Designing a minibinder against a Bacillus DUF1878 domain-containing protein

The target is a DUF1878 domain-containing protein from Bacillus: MIRYQINIIKELITNNEQPFYIVVVKYLFEEVQVMALLNILSIFKARLENKKIAEFNKNDVLFKKFNINMNSLYAAVEPSVIEFNYYVCKIFYQKIDIKILINSLKEQSIYYSVCSYLLNQIDQKELMSEYSV

The starting minibinder is: MSSELTEKMKAKFEALPEETKQKFVEAYKKVKEEGNGDVEDKLKEIYKEATGEPINDPLALAVLIYMVRQAVLKAALSS

Structure prediction before any mutation:
């Protein structure tokens, strides 16, 4: 746990162009939480590519650890930023600014297309809130 | 017990032949030049070709992307 965070800090000292690692330090993410987050993004990529469920990179043990509903996660439908935020809350046990989180991943080229897709949904959030009036 | 997937992947990258590291660098640069930014599948392909082992864990893949970004930056600063 603390060893993972120390190793991330060492990388930030040598290269401050790693904005996701800054988020990891800021929120004190543990390696298992980062594994869960990245495994969610891997599944979102497969869902966006219309891959069959058999082709998903599944990690049921990891998702059970965080009480993530695997039937919903492995569903053959387009993912959403609302769904993403729900999983983030499950993984980190705190409210995370998901726009900052997603931008930090995108800037490190981690699941860039998934991150771009989710950011586009965030940008349309104003239209969605108008429907709730 | 060590949660050192990150350190294991860094060590594996550092042990790779320089030719292989250059393939990663060129693939990363090409994807960035094309503007889409998705590097995962290409880097996984290069890694499997060079080592005979797949990358199945998204964290290990993110570490590989990090190491490749570091190599790109180092090469730019050295020229």
């Amino acid at each position: 746990m603390i060893r993972y965070q120390i190793n991330i800090i060492k990388e930030l000292i040598t290269n401050n162009e790693q904005p996701f690692y800054i988020v990891v330090v800021k929120y004190l993410f543990e390696e298992v939480q980062v594994m869960a987050l990245l495994n969610i993004l891997s599944i979102f990529k497969a869902r966006l590519e219309n891959k069959k469920i058999a082709e998903f990179n599944k990690n049921d043990v990891l998702f059970k650890k965080f009480n993530i509903n695997m039937n919903s996660l492995y569903a053959a439908v387009e993912p959403s930023v609302i769904e993403f935020n729900y999983y983030v809350c499950k993984i980190f046990y705190q409210k995370i600014d998901i726009k900052i989180l997603i931008n930090s991943l995108k800037e490190q080229s981690i699941y860039y297309s998934v991150c771009s897709y989710l950011l586009n949904q965030i940008d349309q959030k104003e239209l969605m809130s108008e429907y709730s009036v | 017990m060590s949660s050192e997937l990150t350190e294991k992947m860094k060590a594996k990258f550092e042990a790779l032949p320089e030719e292989t590291k250059q393939k990663f660098v060129e693939a990363y640069k090409k994807v960035k030049e094309e503007g889409n930014g998705d590097v995962e599948d290409k880097l996984k392909e290069i890694y499997k070709e060079a080592t005979g082992e797949p990358i199945n864990d998204p964290l290990a893949l993110a570490v590989l992307i990090y190491m490749v970004r570091q190599a790109v930056l180092k090469a730019a600063l050295s020229s």

The structures and binding effects described here, however plausible, are computed predictions rather than measurements.

Round 1. The binder mutation D41S replaces a helix 3 aspartate that forms a salt bridge with target K45 and lies near target E49. The predicted effect on binding is strongly unfavorable. The variant cannot be placed reliably on the target, suggesting that the charge pairing with K45 outweighs any repulsion from E49.

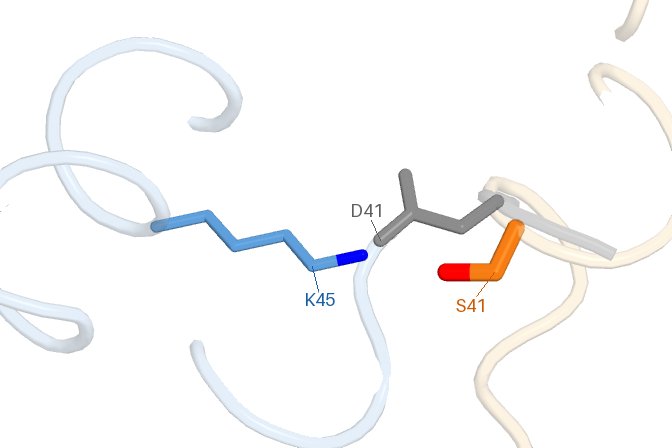
Binder mutation D41S beside target K45, with the old side chain gray, the new one orange and the target blue. Each close-up shows one of several predicted models, with close polar atoms joined by dashes; the text follows the consensus of the predictions, so the two can differ.

Round 2. T6K, N36Y, P58T and Q70L come together. Binder T6 and Q70 hydrogen-bond to target E31 and Q18 respectively, N36 grazes target Y112, and P58 rests against target L38, N39, S42 and Y111. With these mutations present, predicted binding appears greatly diminished. No dependable complex emerges, and no single mutation can be blamed.

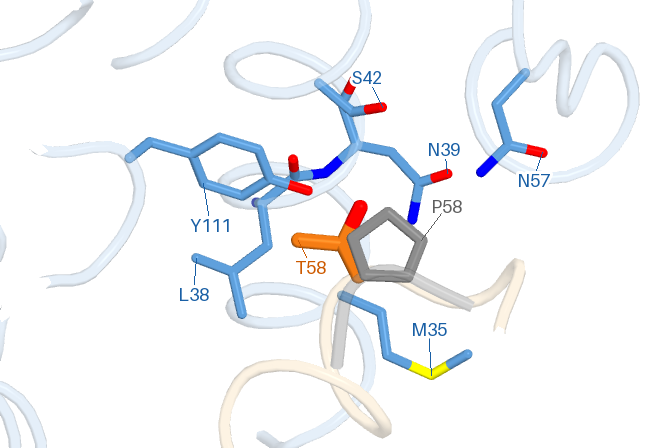
P58T, overlaid on the earlier design's pose, near target L38, N39, S42 and Y111.

Round 3. Y66M replaces a helix 4 tyrosine that hydrogen-bonds to target E11 and packs against target E11, Q18 and Y21. This mutation is predicted to favor binding strongly, and the variant becomes the parent sequence, the base for further mutations. Methionine keeps the Q18 and Y21 packing and adds a backbone hydrogen bond to Q18, while binder R69 loses its bond to that residue. A flexible nonpolar chain probably fits here better than a rigid ring.

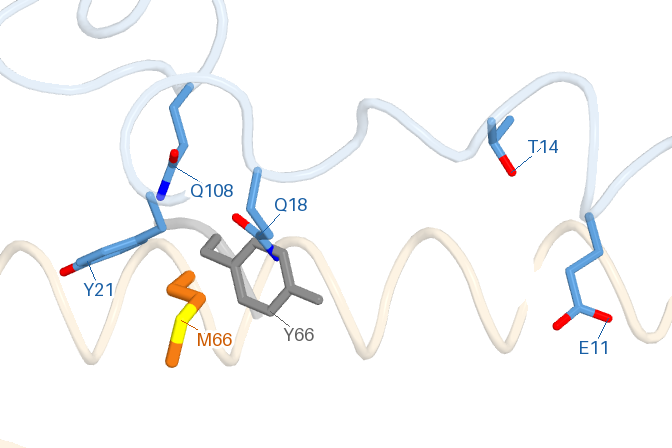
Y66M with target E11, Q18 and Y21.

Round 4. S3G changes a helix 1 serine that brushes target E31, and L59F a helix 4 leucine lying against target E31, M35 and L38. With both applied, binding is expected to be enhanced, and both enter the parent sequence. G3 makes no lasting contact, while F59 keeps leucine's partners and adds target V34. Fuller coverage of this nonpolar patch is the likely reason, though the mutations are not tested separately.

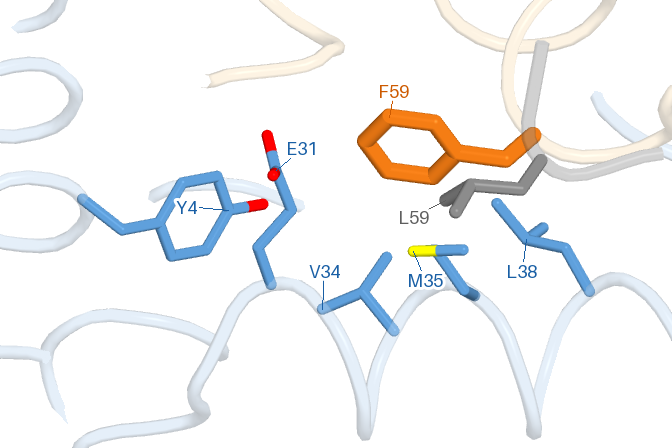
L59F with target E31, V34, M35 and L38.

Round 5. E40R reverses the charge of a helix 3 glutamate that packs against target Y111 and hydrogen-bonds to its backbone. The computed verdict on binding is strongly unfavorable, and no convincing bound arrangement is found. Arginine probably cannot replace glutamate as a hydrogen-bond acceptor, and nearby target K45 may repel it.

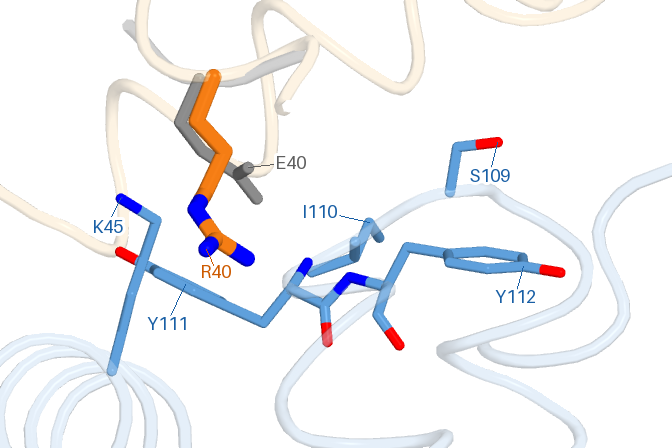
E40R, overlaid on the parent's pose, near target K45 and Y111.

Round 6. D38K alters a loop aspartate that hydrogen-bonds to the target's S113 side chain and Y112 and S113 backbone, touches its K45 and lies near its E49. In the presence of D38K, modelled binding appears much diminished. Lysine finds no stable partner, and a new backbone bond from binder G37 to target S113 does not compensate. The site seems to need a short hydrogen-bond acceptor.

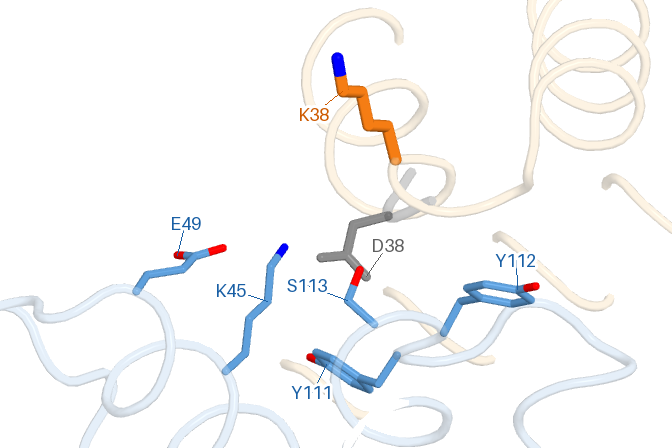
D38K with target K45, E49, Y112 and S113.

Round 7. F59I removes the ring covering target E31, V34, M35 and L38. This mutation is predicted to disfavor binding strongly. Isoleucine misses L38, and binder L5 and T6 lose their backbone bonds to E31. Being nonpolar is apparently not enough: a shorter, beta-branched chain may lack the reach and shape for this patch.

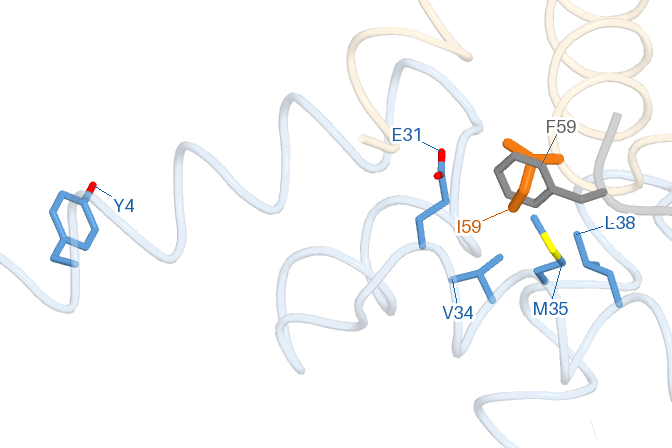
F59I with target E31, V34, M35 and L38.

Round 8. E7Q, Y28Q, K32L and Q70K are combined. Binder E7 grazes target N7, Y28 and K32 in helix 2 hydrogen-bond to target S109, and Q70 leans on target N15. With these applied, expected binding is greatly reduced. The new Q7 and Q28 hold no steady contact, while L32 and K70 only skim the target. Losing the hold on S109 is a plausible cause, but it is not isolated.

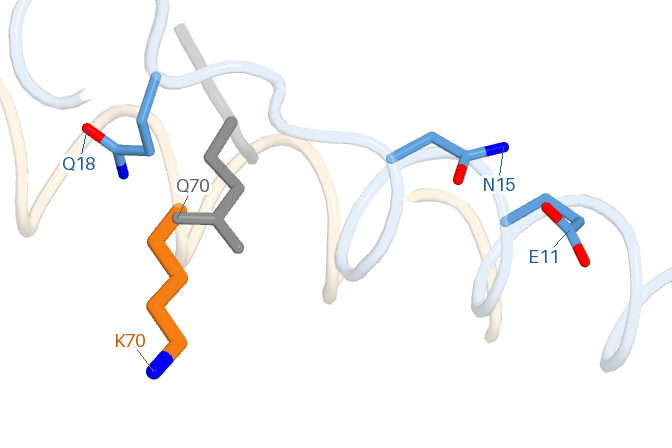
Q70K with target E11, N15 and Q18.

Round 9. E4R, L5F and E7R in helix 1 accompany A62L in helix 4. Binder E4 lies near target E31, L5 contacts target E31 and M35, E7 brushes target N7, and A62 sits against target L38 and I110. The prediction for binding is strongly unfavorable. L62 additionally reaches target F20, but binder Y28 leaves target S109. Extra bulk may shift the binder, though the charge reversals could also be responsible.

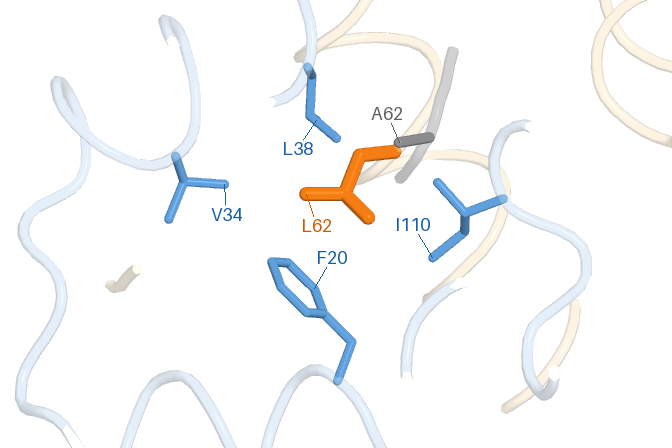
A62L with target F20, V34, L38 and I110.

Round 10. E40A trims the glutamate that bonds to the backbone of target Y111. With alanine present, computed binding appears sharply diminished. A40 has no persistent contact, and binder Y28 again leaves target S109. Since alanine and arginine both fare badly, losing glutamate's own interactions is a likelier explanation than repulsion alone.

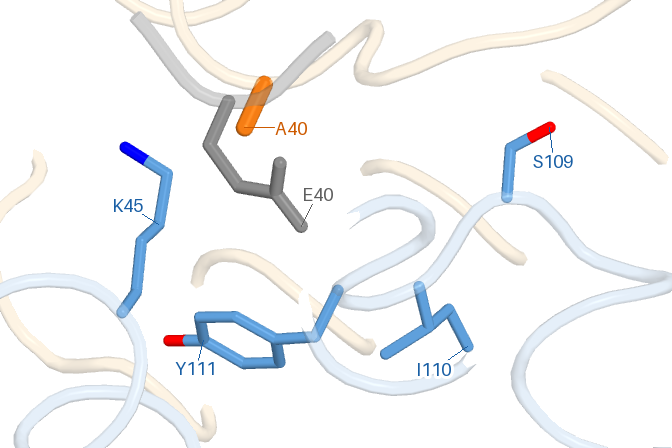
E40A with target K45, I110 and Y111.

Round 11. I65L changes a helix 4 isoleucine resting on target I110. Its predicted influence on binding is about neutral, so the parent sequence keeps I65. Leucine touches target S109 as well as I110, while binder Y28 and K32 lose their bonds to S109. Either nonpolar shape seems acceptable, and those bonds appear dispensable here.

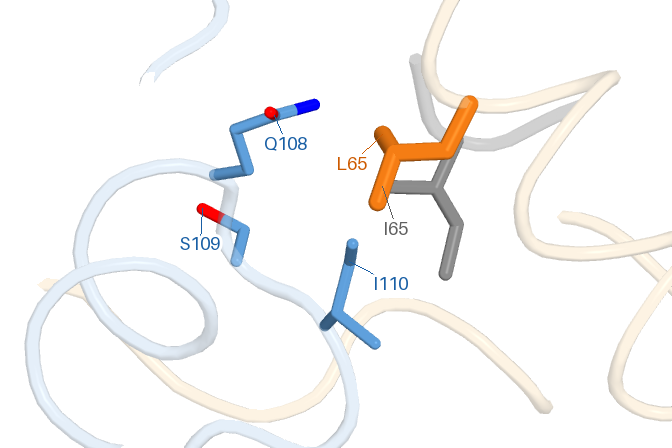
I65L with target Q108, S109 and I110.

Round 12. E4Q removes a helix 1 negative charge close to target E31. With it applied, binding is expected to be maintained, and the parent sequence stands. Glutamine only brushes E31, and binder R69 gains a salt bridge to target E17. The original repulsion probably costs little.

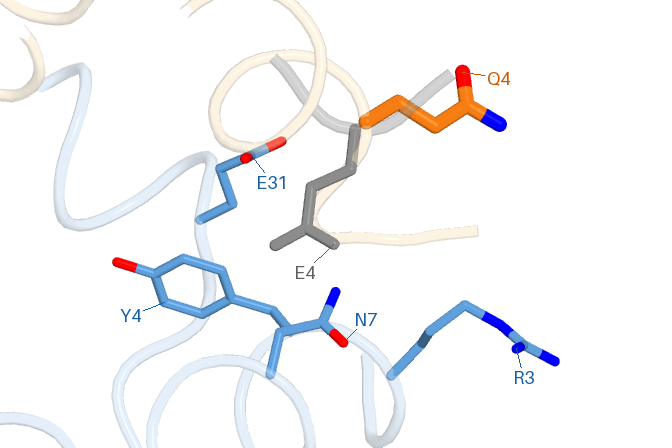
E4Q with target R3, Y4, N7 and E31.

Round 13. L5V, N36G, P58G and L61I come together. Binder L5 contacts target E31 and M35, and loop residue N36 rests on target Y112. In helix 4, P58 lies against target L38, N39, S42 and Y111, and L61 grazes Y111. The predicted effect on binding is favorable, and all four join the parent sequence. V5 packs against E31 and M35, G36 and I61 make only glancing contact, and the G58 backbone hydrogen-bonds to N39 and Y111. Binder D57 also bonds to N39. Replacing proline frees a backbone NH and may allow a closer approach, although credit belongs to the group.

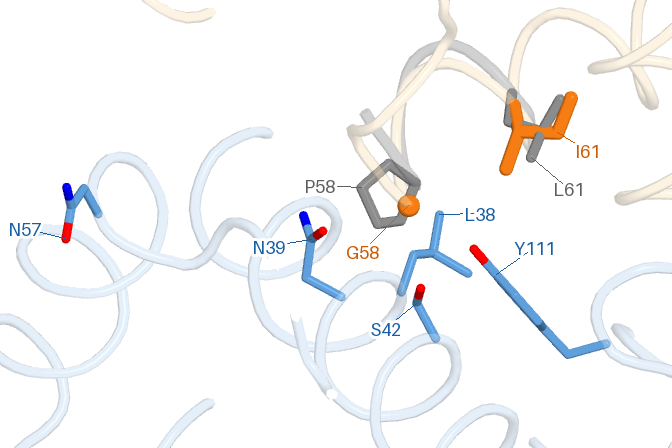
P58G and L61I with target L38, N39, S42 and Y111.

Round 14. K10I replaces a helix 1 lysine that forms a salt bridge with target E11. In its presence, predicted binding appears essentially unaffected, and K10 stays. Isoleucine makes no lasting contact. The bridge may contribute little, as is common when water competes for both charges.

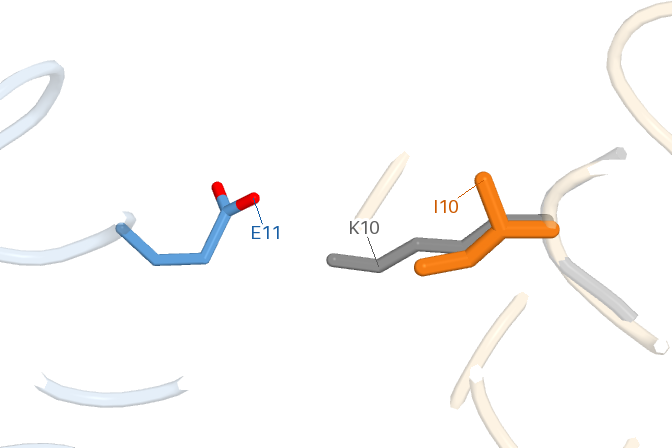
K10I with target E11.

Round 15. Y28A, E40D, D41L and R69K are combined. Binder Y28 contacts target Q108 and S109, E40 holds target Y111, D41 pairs with target K45 and K51, and R69 engages target E17 and Q108. Together they are predicted to disfavor binding strongly. A28 and L41 lose contact, D40 turns to K45, and K69 trades E17 for the backbone of target E107. Several polar anchors vanish at once, so their shares of the loss are unknown.

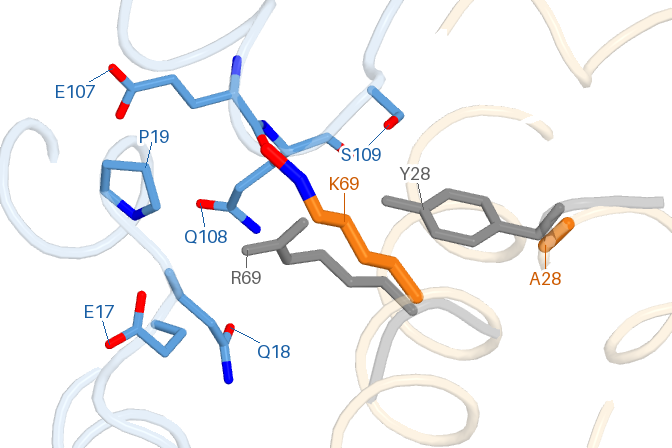
R69K and Y28A with target E17, E107, Q108 and S109.

Round 16. K32M replaces a helix 2 lysine now hydrogen-bonded to the backbone of target E107. With it applied, modelled binding is roughly maintained, and the parent sequence keeps K32. Methionine finds no steady partner, suggesting that this bond is peripheral.

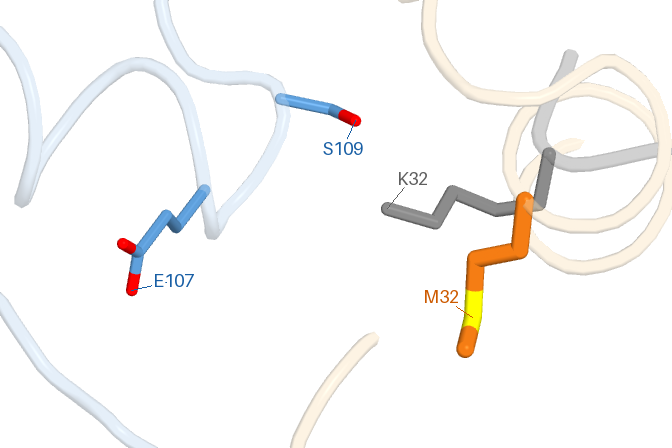
K32M with target E107 and S109.

Round 17. E40D shortens the glutamate bonded to target Y111, and I61L alters a residue that only skims that tyrosine. The computed call on binding is unfavorable. L61 still skims Y111, but D40 abandons it for a salt bridge with target K45. Aspartate is probably too short to reach the Y111 backbone, which fits the other results at binder position 40, though I61L may contribute.

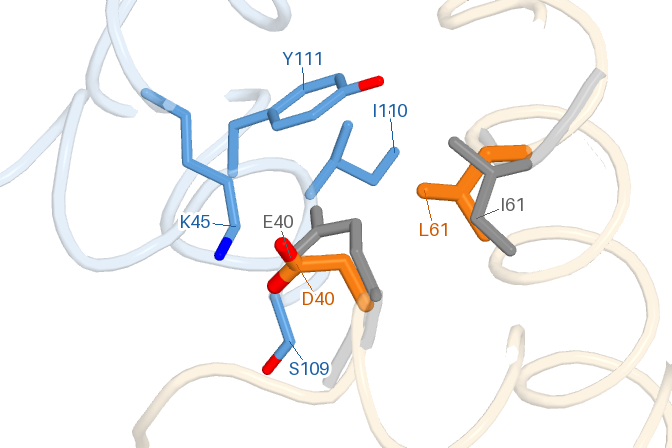
E40D and I61L with target K45 and Y111.

Round 18. G3S and F59L restore two starting residues. Binder G3 now makes a backbone hydrogen bond to target E31, and F59 covers target V34, M35 and L38. The pair is predicted to disfavor binding. S3 touches the target only lightly, and L59 contacts E31, M35 and L38 but misses V34. This mirrors round 4 and again points to the ring's reach, without excluding a role for glycine.

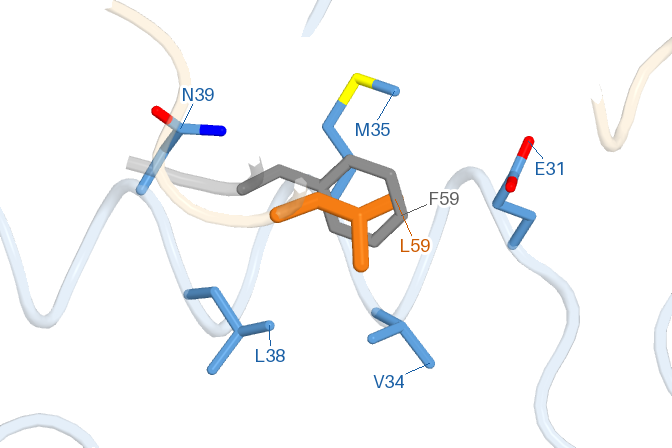
F59L with target E31, V34, M35 and L38.

The best design is the parent sequence from round 13, predicted to bind far better than the start. It carries S3G, L5V, N36G, P58G, L59F, L61I and Y66M: MSGEVTEKMKAKFEALPEETKQKFVEAYKKVKEEGGGDVEDKLKEIYKEATGEPINDGFAIAVLIMMVRQAVLKAALSS

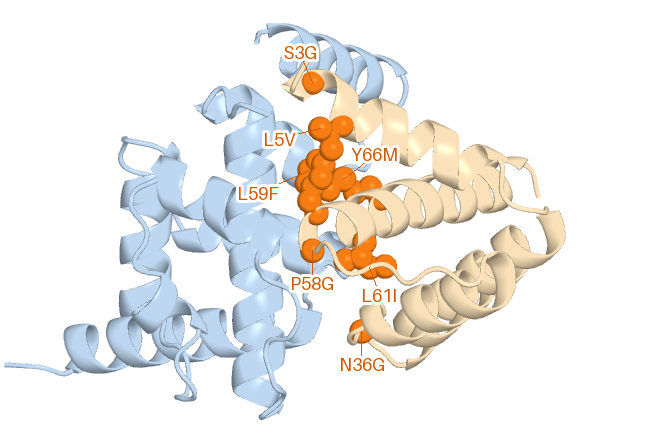
The whole final complex, with the target pale blue, the binder pale orange and side chains that differ from the start as orange spheres.

The predictions favor a binder that combines acidic anchors with well-fitted nonpolar side chains. The anchors are aspartate at binder position 38 for target Y112 and S113, glutamate at 40 for the backbone of target Y111, and aspartate at 41 for target K45 and K51. On helix 4, the predictions favor phenylalanine at 59 over target V34, M35 and L38, and methionine at 66 against target F20, Y21 and I110. Glycine at 58 and alanine at 62 also look suitable, though that evidence comes only from combined mutations.

Binder positions 4, 10, 32 and 65 tolerate the single substitutions tried, so not every salt bridge or hydrogen bond needs preserving. The changes to avoid, according to the predictions, are removing or reversing the anchors' charges, putting isoleucine at 59 and, probably, shortening the glutamate at 40.